Q: What is the target, and where is the site?

A: It is a heme-binding protein, or possibly one domain of it, from an unclassified Shewanella. The site is mostly helical, mixing hydrophobic and charged side chains. All structures and outcomes here are computed, so "stronger" reflects a prediction, never a measured affinity.

Q: The target sequence is: MTQLQLSDTEKMIEFAIAQAHTLNVTVNIAIVDTAGHLIAFQRMDGALVGAIDIAIKKAYTAALFQKPTHELGERSLPGQPLFGIESSNGGLITFAGGLPITFSENENVEKVCIGAIGVSGSTIENDLSIAKAALRL

The starting binder, a 93-residue minibinder, is: SDDPFEGFSKDQEIAFRIILSSPNPRAKLERSRGNVAAAVAKTKDPELKEALLENLDSIQRVIEKKGLGPSDVFKKFLRENGYDPERRLRAAQ

Co-folded model of the target and the binder:
């Protein structure tokens, strides 16, 4: 599979919500394609509305750079080569909670990025934990 | 072992340590336990159900090891749903 299907995203969102329940938090969950276009979005009841756009932009950032958003963030610190990158591409998020979605047919084939997930609404540690659970990592 | 995080991933341990350091950790853990148990009862996907049962066991182990409340009712609930609450202890031996 080289293209993310809606049914895949629905399962990922179920796992994300399960982890959010475990952590006793509510979050926004966004899933985008490789171009950063929105495929699916879920706001949990009570989730911070100010984090809606953040979740979408975490997914967007992870898709465009094919990296966890906090890894990009390490390079965007003061004194690092990508300092200030957050203003590129209409706004990027450089803290944890965005992950690329990768696929390979088997363990011997190199993984390729097929989209990304973004989670926001709690602490960045909780957001990342929920994103990892969605991808079953 | 008395480690409440035995068998947890590092990310899970960090997440539970955040809950334990927050205000009213007992109430939060009890709420999480109830929400996860309700989700177990409603889910039909076997993979999601197993993940929920593992999470429920994790919450229950933290509550028990931190002395925050009794565990017997939820251990029974785990067994009734096909999850052995001693699974992690036996795997460590």
């Amino acid at each position: 599979m080289t293209q993310l299907q809606l049914s895949d995203t629905e399962k990922m969102i179920e796992f994300a919500i399960a982890q959010a329940h475990t952590l006793n938090v509510t979050v926004n969950i966004a899933i985008v394609d490789t171009a950063g276009h929105l495929i699916a979005f879920q706001r949990m009841d009570g989730a911070l509305v100010g984090a809606i756009d953040i979740a979408i932009k975490k997914a967007y950032t992870a898709a465009l750079f094919q990296k966890p958003t906090h890894e990009l963030g390490e390079r965007s610190l003061p004194g690092q080569p990508l300092f200030g990158i957050e203003s590129s591409n209409g706004g990027l998020i450089t803290f944890a909670g965005g992950l690329p979605i990768t696929f390979s047919e088997n363990e011997n084939v190199e993984k390729v990025c097929i989209g990304a997930i973004g989670v926001s609404g709690s602490t960045i540690e909780n957001d990342l934990s929920i994103a990892k659970a969605a991808l079953r990592l | 072992s008395d480690d409440p995080f035995e068998g947890f991933s590092k990310d899970q341990e960090i997440a539970f340590r955040i809950i334990l350091s927050s205000p009213n950790p007992r109430a939060k853990l009890e709420r999480s336990r109830g929400n996860v148990a309700a989700a177990v009862a409603k889910t039909k996907d076997p993979e999601l159900k197993e993940a929920l049962l593992e999470n429920l066991d994790s919450i229950q182990r933290v509550i028990e090891k931190k002395g925050l409340g009794p565990s017997d009712v939820f251990k029974k609930f785990l067994r009734e749903n096909g999850y052995d609450p001693e699974r992690r202890l036996r795997a460590a031996q």

True or false: swapping the binder's aspartate 11 to glutamate, isoleucine 18 to glutamate, asparagine 24 to aspartate and asparagine 35 to lysine strengthens binding.

A: True, predicted binding improves. In helix 1, the longer Glu11 keeps the salt bridge to target Lys132 and now packs against target Ser129, while Glu18 gives up isoleucine's contact with target Glu125. Binder Asp24 stays clear, and Lys35 still rests on target His21. No swap can be credited alone; all carry forward in the current lead.

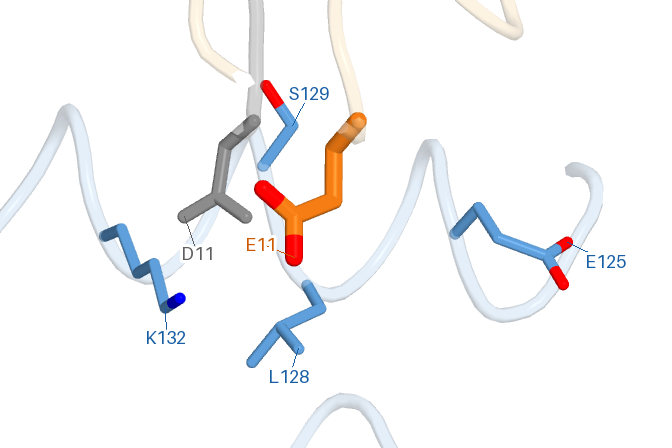
Aspartate 11 to glutamate near target Ser129 and Lys132, with the old side chain gray, the new orange and the target blue. The close-ups each come from a single predicted structure, whose polar contacts are dashed; the text follows the consensus of the predictions, so the two can differ.

Q: Is the design with isoleucine 14 to alanine and alanine 15 to valine stronger than the current lead?

A: No, it is predicted to be weaker. Val15 still meets target Leu23, but Ala14 loses isoleucine's packing on target Glu125, probably being too short. Binder Asn55 also loses its hydrogen bond to target Gln19.

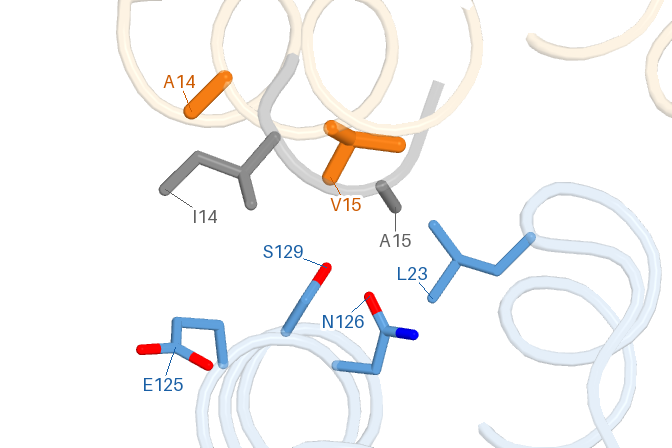
Isoleucine 14 to alanine and alanine 15 to valine, with target Leu23 and Glu125.

Q: Do isoleucine 14 to arginine and arginine 31 to leucine strengthen, weaken or preserve binding?

A: They weaken it greatly, by this estimate. Ile14 lay against target Glu125, and Arg31 grazed target Asn24. Arginine might seem to suit a glutamate, but no reliable complex emerges to show new contacts.

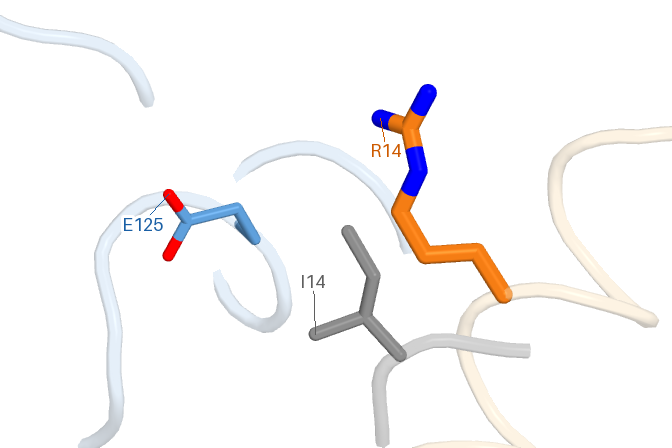
Isoleucine 14 to arginine beside target Glu125.

Q: Arginine 31 to glutamine with isoleucine 63 to methionine would impair recognition. True?

A: Not true; predicted recognition improves. Where arginine only brushed target Asn24, Gln31 in helix 2 hydrogen-bonds to it, amide to amide. Binder position 63 has no lasting target contact either way, so that bond is the likelier cause. Both swaps join the current lead.

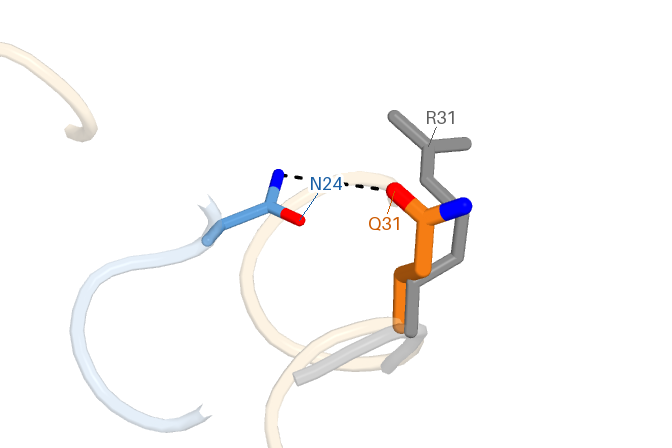
Arginine 31 to glutamine beside target Asn24.

Q: Do valine 36 to arginine and alanine 51 to leucine weaken binding?

A: Yes, sharply, in the prediction, and no dependable pose remains. Val36 sat against target His21 and Thr22, and Ala51, in helix 3, against target Phe15. Larger side chains may not fit these spots.

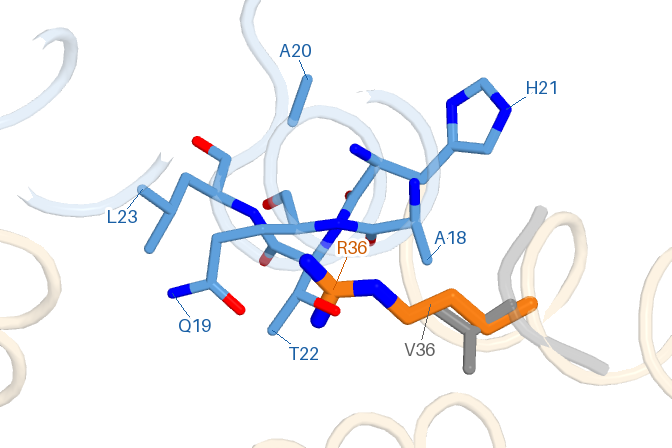
Valine 36 to arginine, overlaid on the earlier pose near target His21 and Thr22.

Q: Compared with the current lead, do glutamine 12 to aspartate and glutamine 60 to asparagine improve binding?

A: Yes, modelled binding improves. Gln12 only skimmed target Gln19 and Ser129, whereas Asp12 hydrogen-bonds to that serine, whose hydroxyl suits a carboxylate. Binder position 60 stays off the target, so the new bond plausibly explains the gain. Both swaps carry forward.

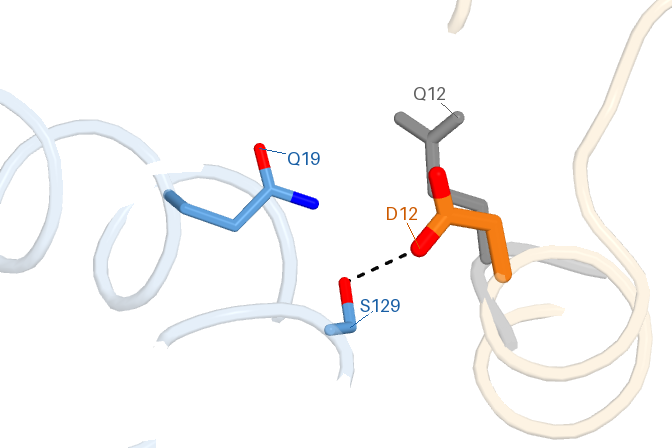
Glutamine 12 to aspartate, with target Gln19 and Ser129.

Q: True or false: glutamate 11 to threonine with valine 36 to threonine strengthens binding.

A: False; predicted binding gets much weaker, with no trustworthy pose. Threonine cannot replace Glu11's salt bridge to target Lys132, and at position 36 it brings a hydroxyl where valine packed against target His21 and Thr22. Either could hurt.

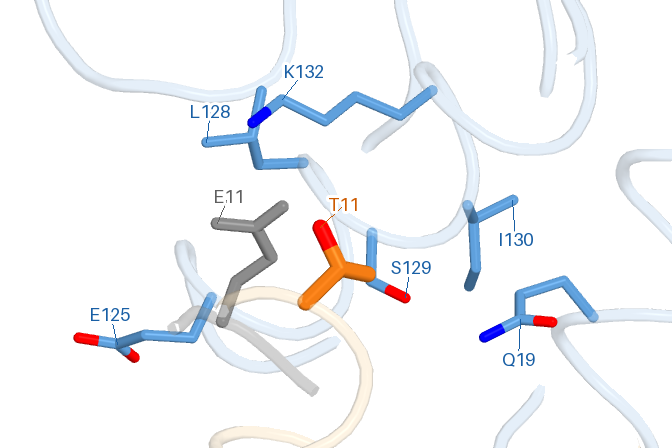
Glutamate 11 to threonine, overlaid on the earlier pose near target Leu128, Ser129 and Lys132.

Q: Is the design with alanine 15 to glutamate, glutamine 31 to arginine, valine 36 to histidine and aspartate 45 to asparagine a stronger binder?

A: No, far weaker by prediction, and its placement is uncertain. Ala15 and Val36, which packed on target Leu23 and Thr22 respectively, become larger and polar. The swaps also remove the glutamine bonded to target Asn24 and the loop charge paired with target Lys11, so blame cannot be assigned.

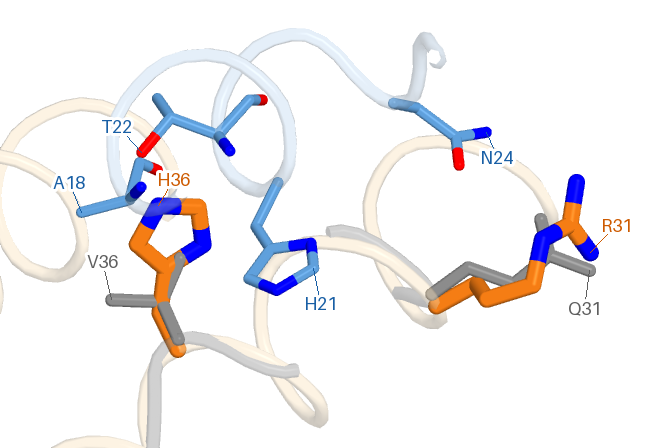
Valine 36 to histidine and glutamine 31 to arginine, overlaid on the earlier pose near target His21, Thr22 and Asn24.

Q: What is your estimate for glutamate 11 to lysine, lysine 28 to glutamine, glutamate 47 to tyrosine and alanine 51 to threonine?

A: They weaken predicted binding severely, leaving no credible pose. Glu11 paired with target Lys132, which lysine would probably repel. Glu47 bridged target Lys11 and Arg136, which neutral tyrosine cannot do. The contact of binder Ala51 with target Phe15 may suffer too.

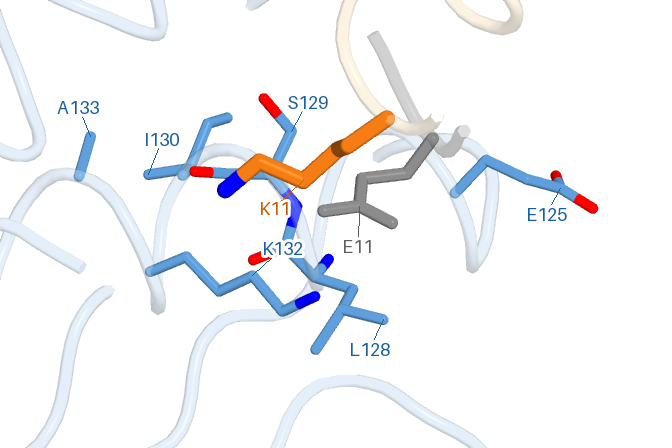
Glutamate 11 to lysine, overlaid on the earlier pose near target Lys132.

Q: Lysine 35 to arginine, aspartate 45 to glutamine, glutamate 47 to arginine and leucine 48 to methionine would impair recognition. True?

A: True, predicted recognition is badly impaired. Arg35 and Met48 keep their predecessors' packing, and Gln45 hydrogen-bonds to target Glu14. But the salt bridges from binder positions 45 and 47 vanish, and Arg47 hardly reaches target Phe15 and Arg136. Lost charge pairing is a likely cause.

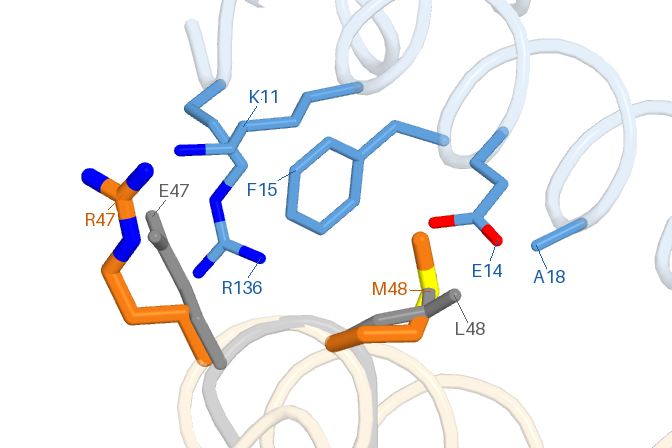
Glutamate 47 to arginine and leucine 48 to methionine, with target Lys11, Glu14, Phe15 and Arg136.

Q: Do alanine 15 to tyrosine and glutamate 47 to aspartate weaken binding?

A: Yes, by a wide predicted margin. Tyr15 adds a hydrogen bond to target Leu23's backbone, and Asp47 keeps the salt bridges but leaves target Phe15. Binder Ile19, Ser32 and Lys35 lose packing on target Leu23, Thr22 and His21, respectively. Perhaps the bulky ring displaces its neighbours, or aspartate is too short.

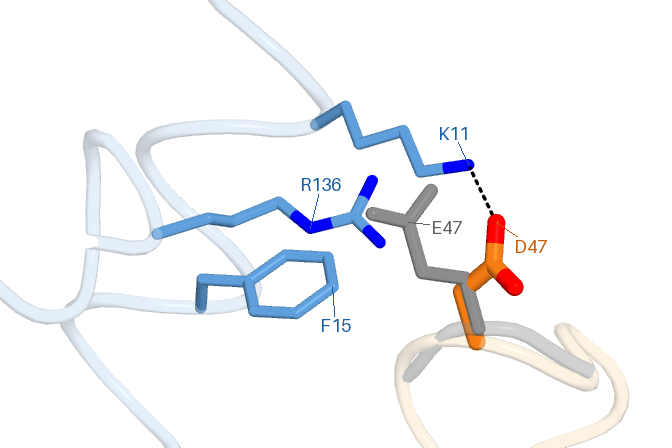
Glutamate 47 to aspartate, with target Lys11, Phe15 and Arg136.

Q: Does binding improve with glutamate 11 to aspartate, glutamine 31 to glutamate, aspartate 45 to glutamate and glutamate 47 to lysine?

A: No, predicted binding declines steeply, and no pose is convincing. Binder positions 11 and 45 stay acidic, and position 31, partner of target Asn24, turns acidic. The main suspect is Lys47, a positive charge where glutamate bridged target Lys11 and Arg136.

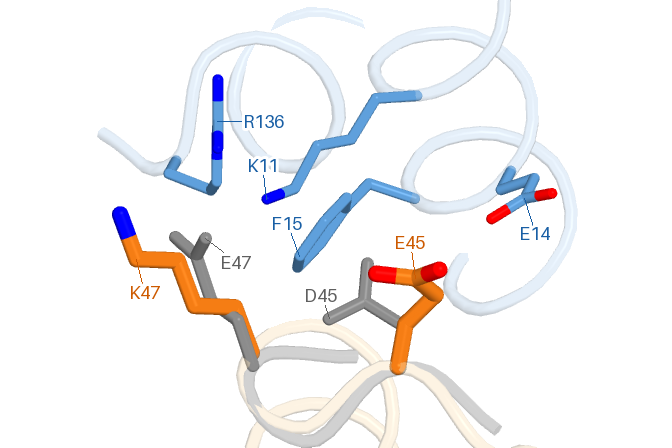
Glutamate 47 to lysine and aspartate 45 to glutamate, overlaid on the earlier pose near target Lys11, Glu14 and Arg136.

Q: True or false: lysine 28 to methionine with glutamate 47 to glutamine strengthens binding.

A: False; computed binding is far weaker, with no settled pose. Lys28 only grazed target Asn24. Glutamine keeps Glu47's size without the charge that paired with target Lys11 and Arg136, suggesting that shape alone is insufficient.

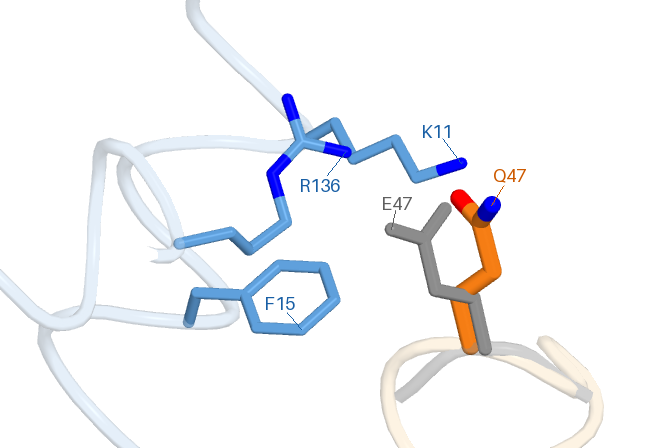
Glutamate 47 to glutamine, overlaid on the earlier pose near target Lys11, Phe15 and Arg136.

Q: Is the design with leucine 48 to tyrosine and alanine 51 to glycine stronger than the current lead?

A: No, it is expected to be much weaker and cannot be placed reliably. Both original residues packed against target Phe15, and Leu48 also against target Glu14. Tyrosine may crowd that patch, while glycine removes a methyl group and can loosen a helix.

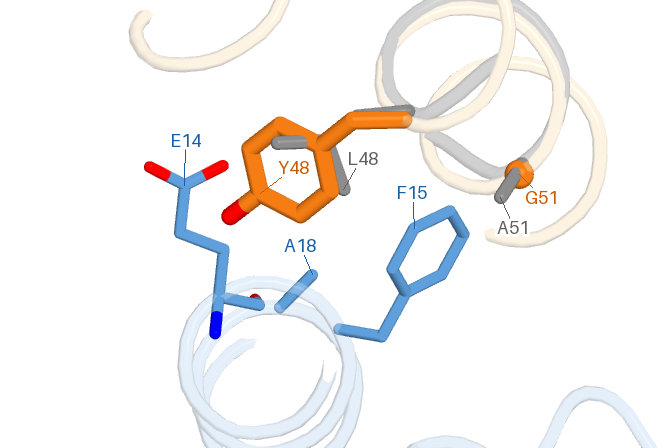
Leucine 48 to tyrosine and alanine 51 to glycine, overlaid on the earlier pose near target Glu14 and Phe15.

Q: Do glutamate 11 to glutamine, phenylalanine 16 to leucine, serine 32 to aspartate and alanine 51 to glutamate strengthen, weaken or preserve binding?

A: They weaken it greatly, by this estimate, with no dependable pose. Gln11 lacks the charge for target Lys132, and Leu16 offers target Thr22 and Leu23 less surface. Ser32 hydrogen-bonded to the backbone of target His21 and Thr22, probably as a donor, a role aspartate cannot fill. Glu51 would put charge against target Phe15.

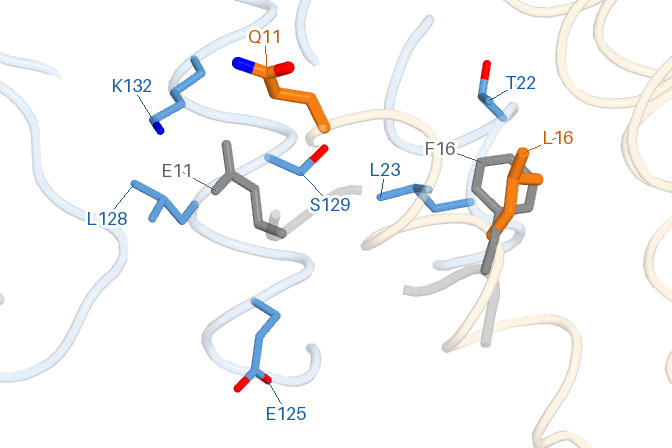
Glutamate 11 to glutamine and phenylalanine 16 to leucine, overlaid on the earlier pose near target Thr22, Leu23 and Lys132.

Q: Lysine 28 to isoleucine with glutamate 47 to asparagine would impair recognition. True?

A: True, severely so in the model, which finds no reliable pose. Lys28 had little target contact, whereas asparagine lacks both the charge and the reach that Glu47 offered target Lys11, Arg136 and Phe15.

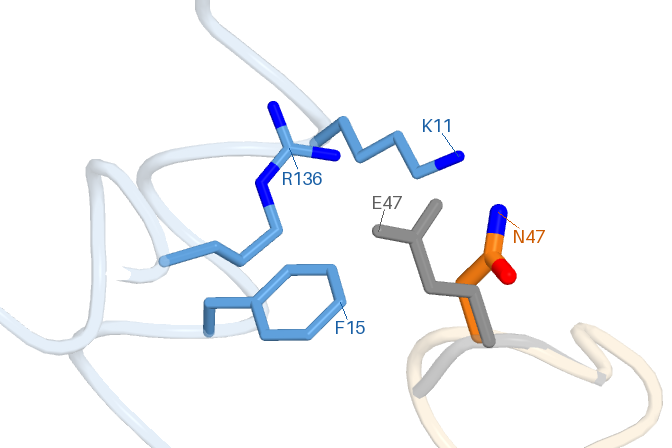
Glutamate 47 to asparagine, overlaid on the earlier pose near target Lys11, Phe15 and Arg136.

Q: Do glutamate 11 to phenylalanine and serine 32 to arginine weaken binding?

A: Yes, predicted binding falls sharply and the pose becomes uncertain. Phenylalanine cannot form a salt bridge with target Lys132, and arginine is probably too large for serine's place against the backbone of target His21 and Thr22.

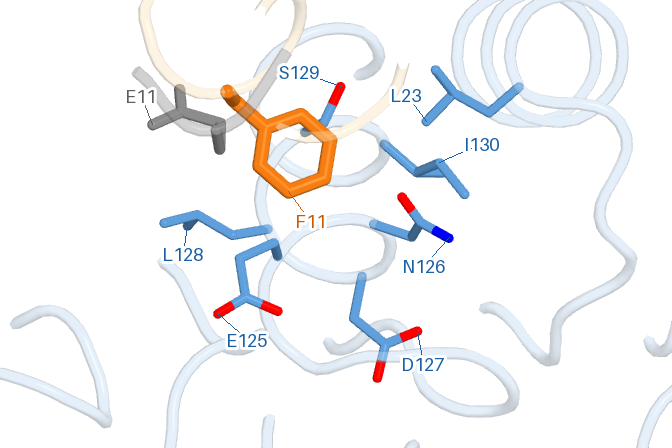
Glutamate 11 to phenylalanine, overlaid on the earlier pose near target Leu128 and Ser129.

Q: Compared with the current lead, do isoleucine 14 to valine and phenylalanine 16 to leucine improve binding?

A: No, predicted binding declines. Val14 still packs on target Glu125, but Leu16 only brushes target Leu23, where phenylalanine covered both it and Thr22. The missing ring is the likelier cause.

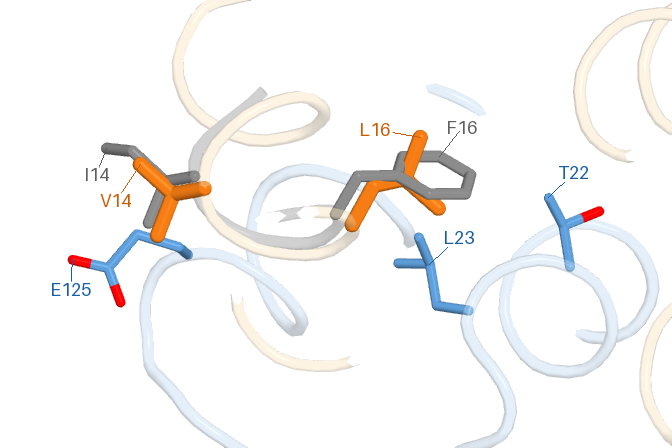
Isoleucine 14 to valine and phenylalanine 16 to leucine, with target Thr22, Leu23 and Glu125.

Q: Which design is best overall?

A: The one completed by glutamine 12 to aspartate and glutamine 60 to asparagine. It also carries binder Glu11, Glu18, Asp24, Gln31, Lys35 and Met63, and is predicted to bind far better than the start, with a confidently modelled interface.

Its sequence is: SDDPFEGFSKEDEIAFREILSSPDPRAKLEQSRGKVAAAVAKTKDPELKEALLENLDSINRVMEKKGLGPSDVFKKFLRENGYDPERRLRAAQ

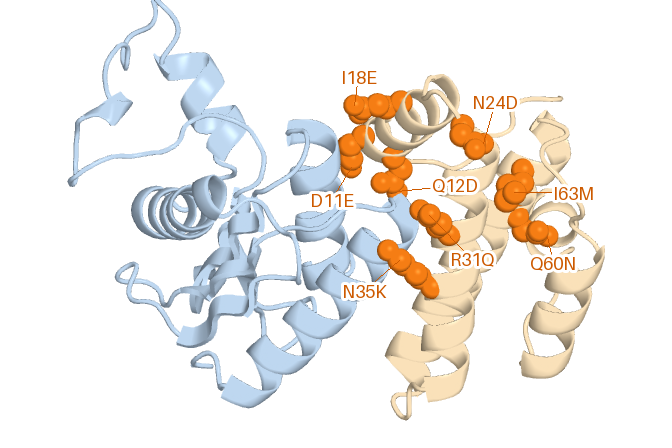
The final complex, with the target pale blue, the binder pale orange and side chains changed from the start as orange spheres.

Q: What does this target want from a binder?

A: The predictions favor acids facing its basic residues: binder Glu11 for target Lys132, Asp45 for Lys11, and Glu47 for Lys11 and Arg136. They favor hydrogen bonds from binder Asp12, Gln31, Ser32 and Asn55 to target Ser129, Asn24, the His21–Thr22 backbone and Gln19, respectively. Nonpolar packing comes from binder Ala15, Phe16, Ile19, Val36 and Ile59 around target Thr22 and Leu23, Leu48 and Ala51 on target Phe15, and Ile14 on target Glu125.

They argue against neutralizing or reversing those acids, enlarging binder positions 15, 32, 36 or 51, and trimming 14 or 16. Since swaps always came in groups, each preference remains an inference.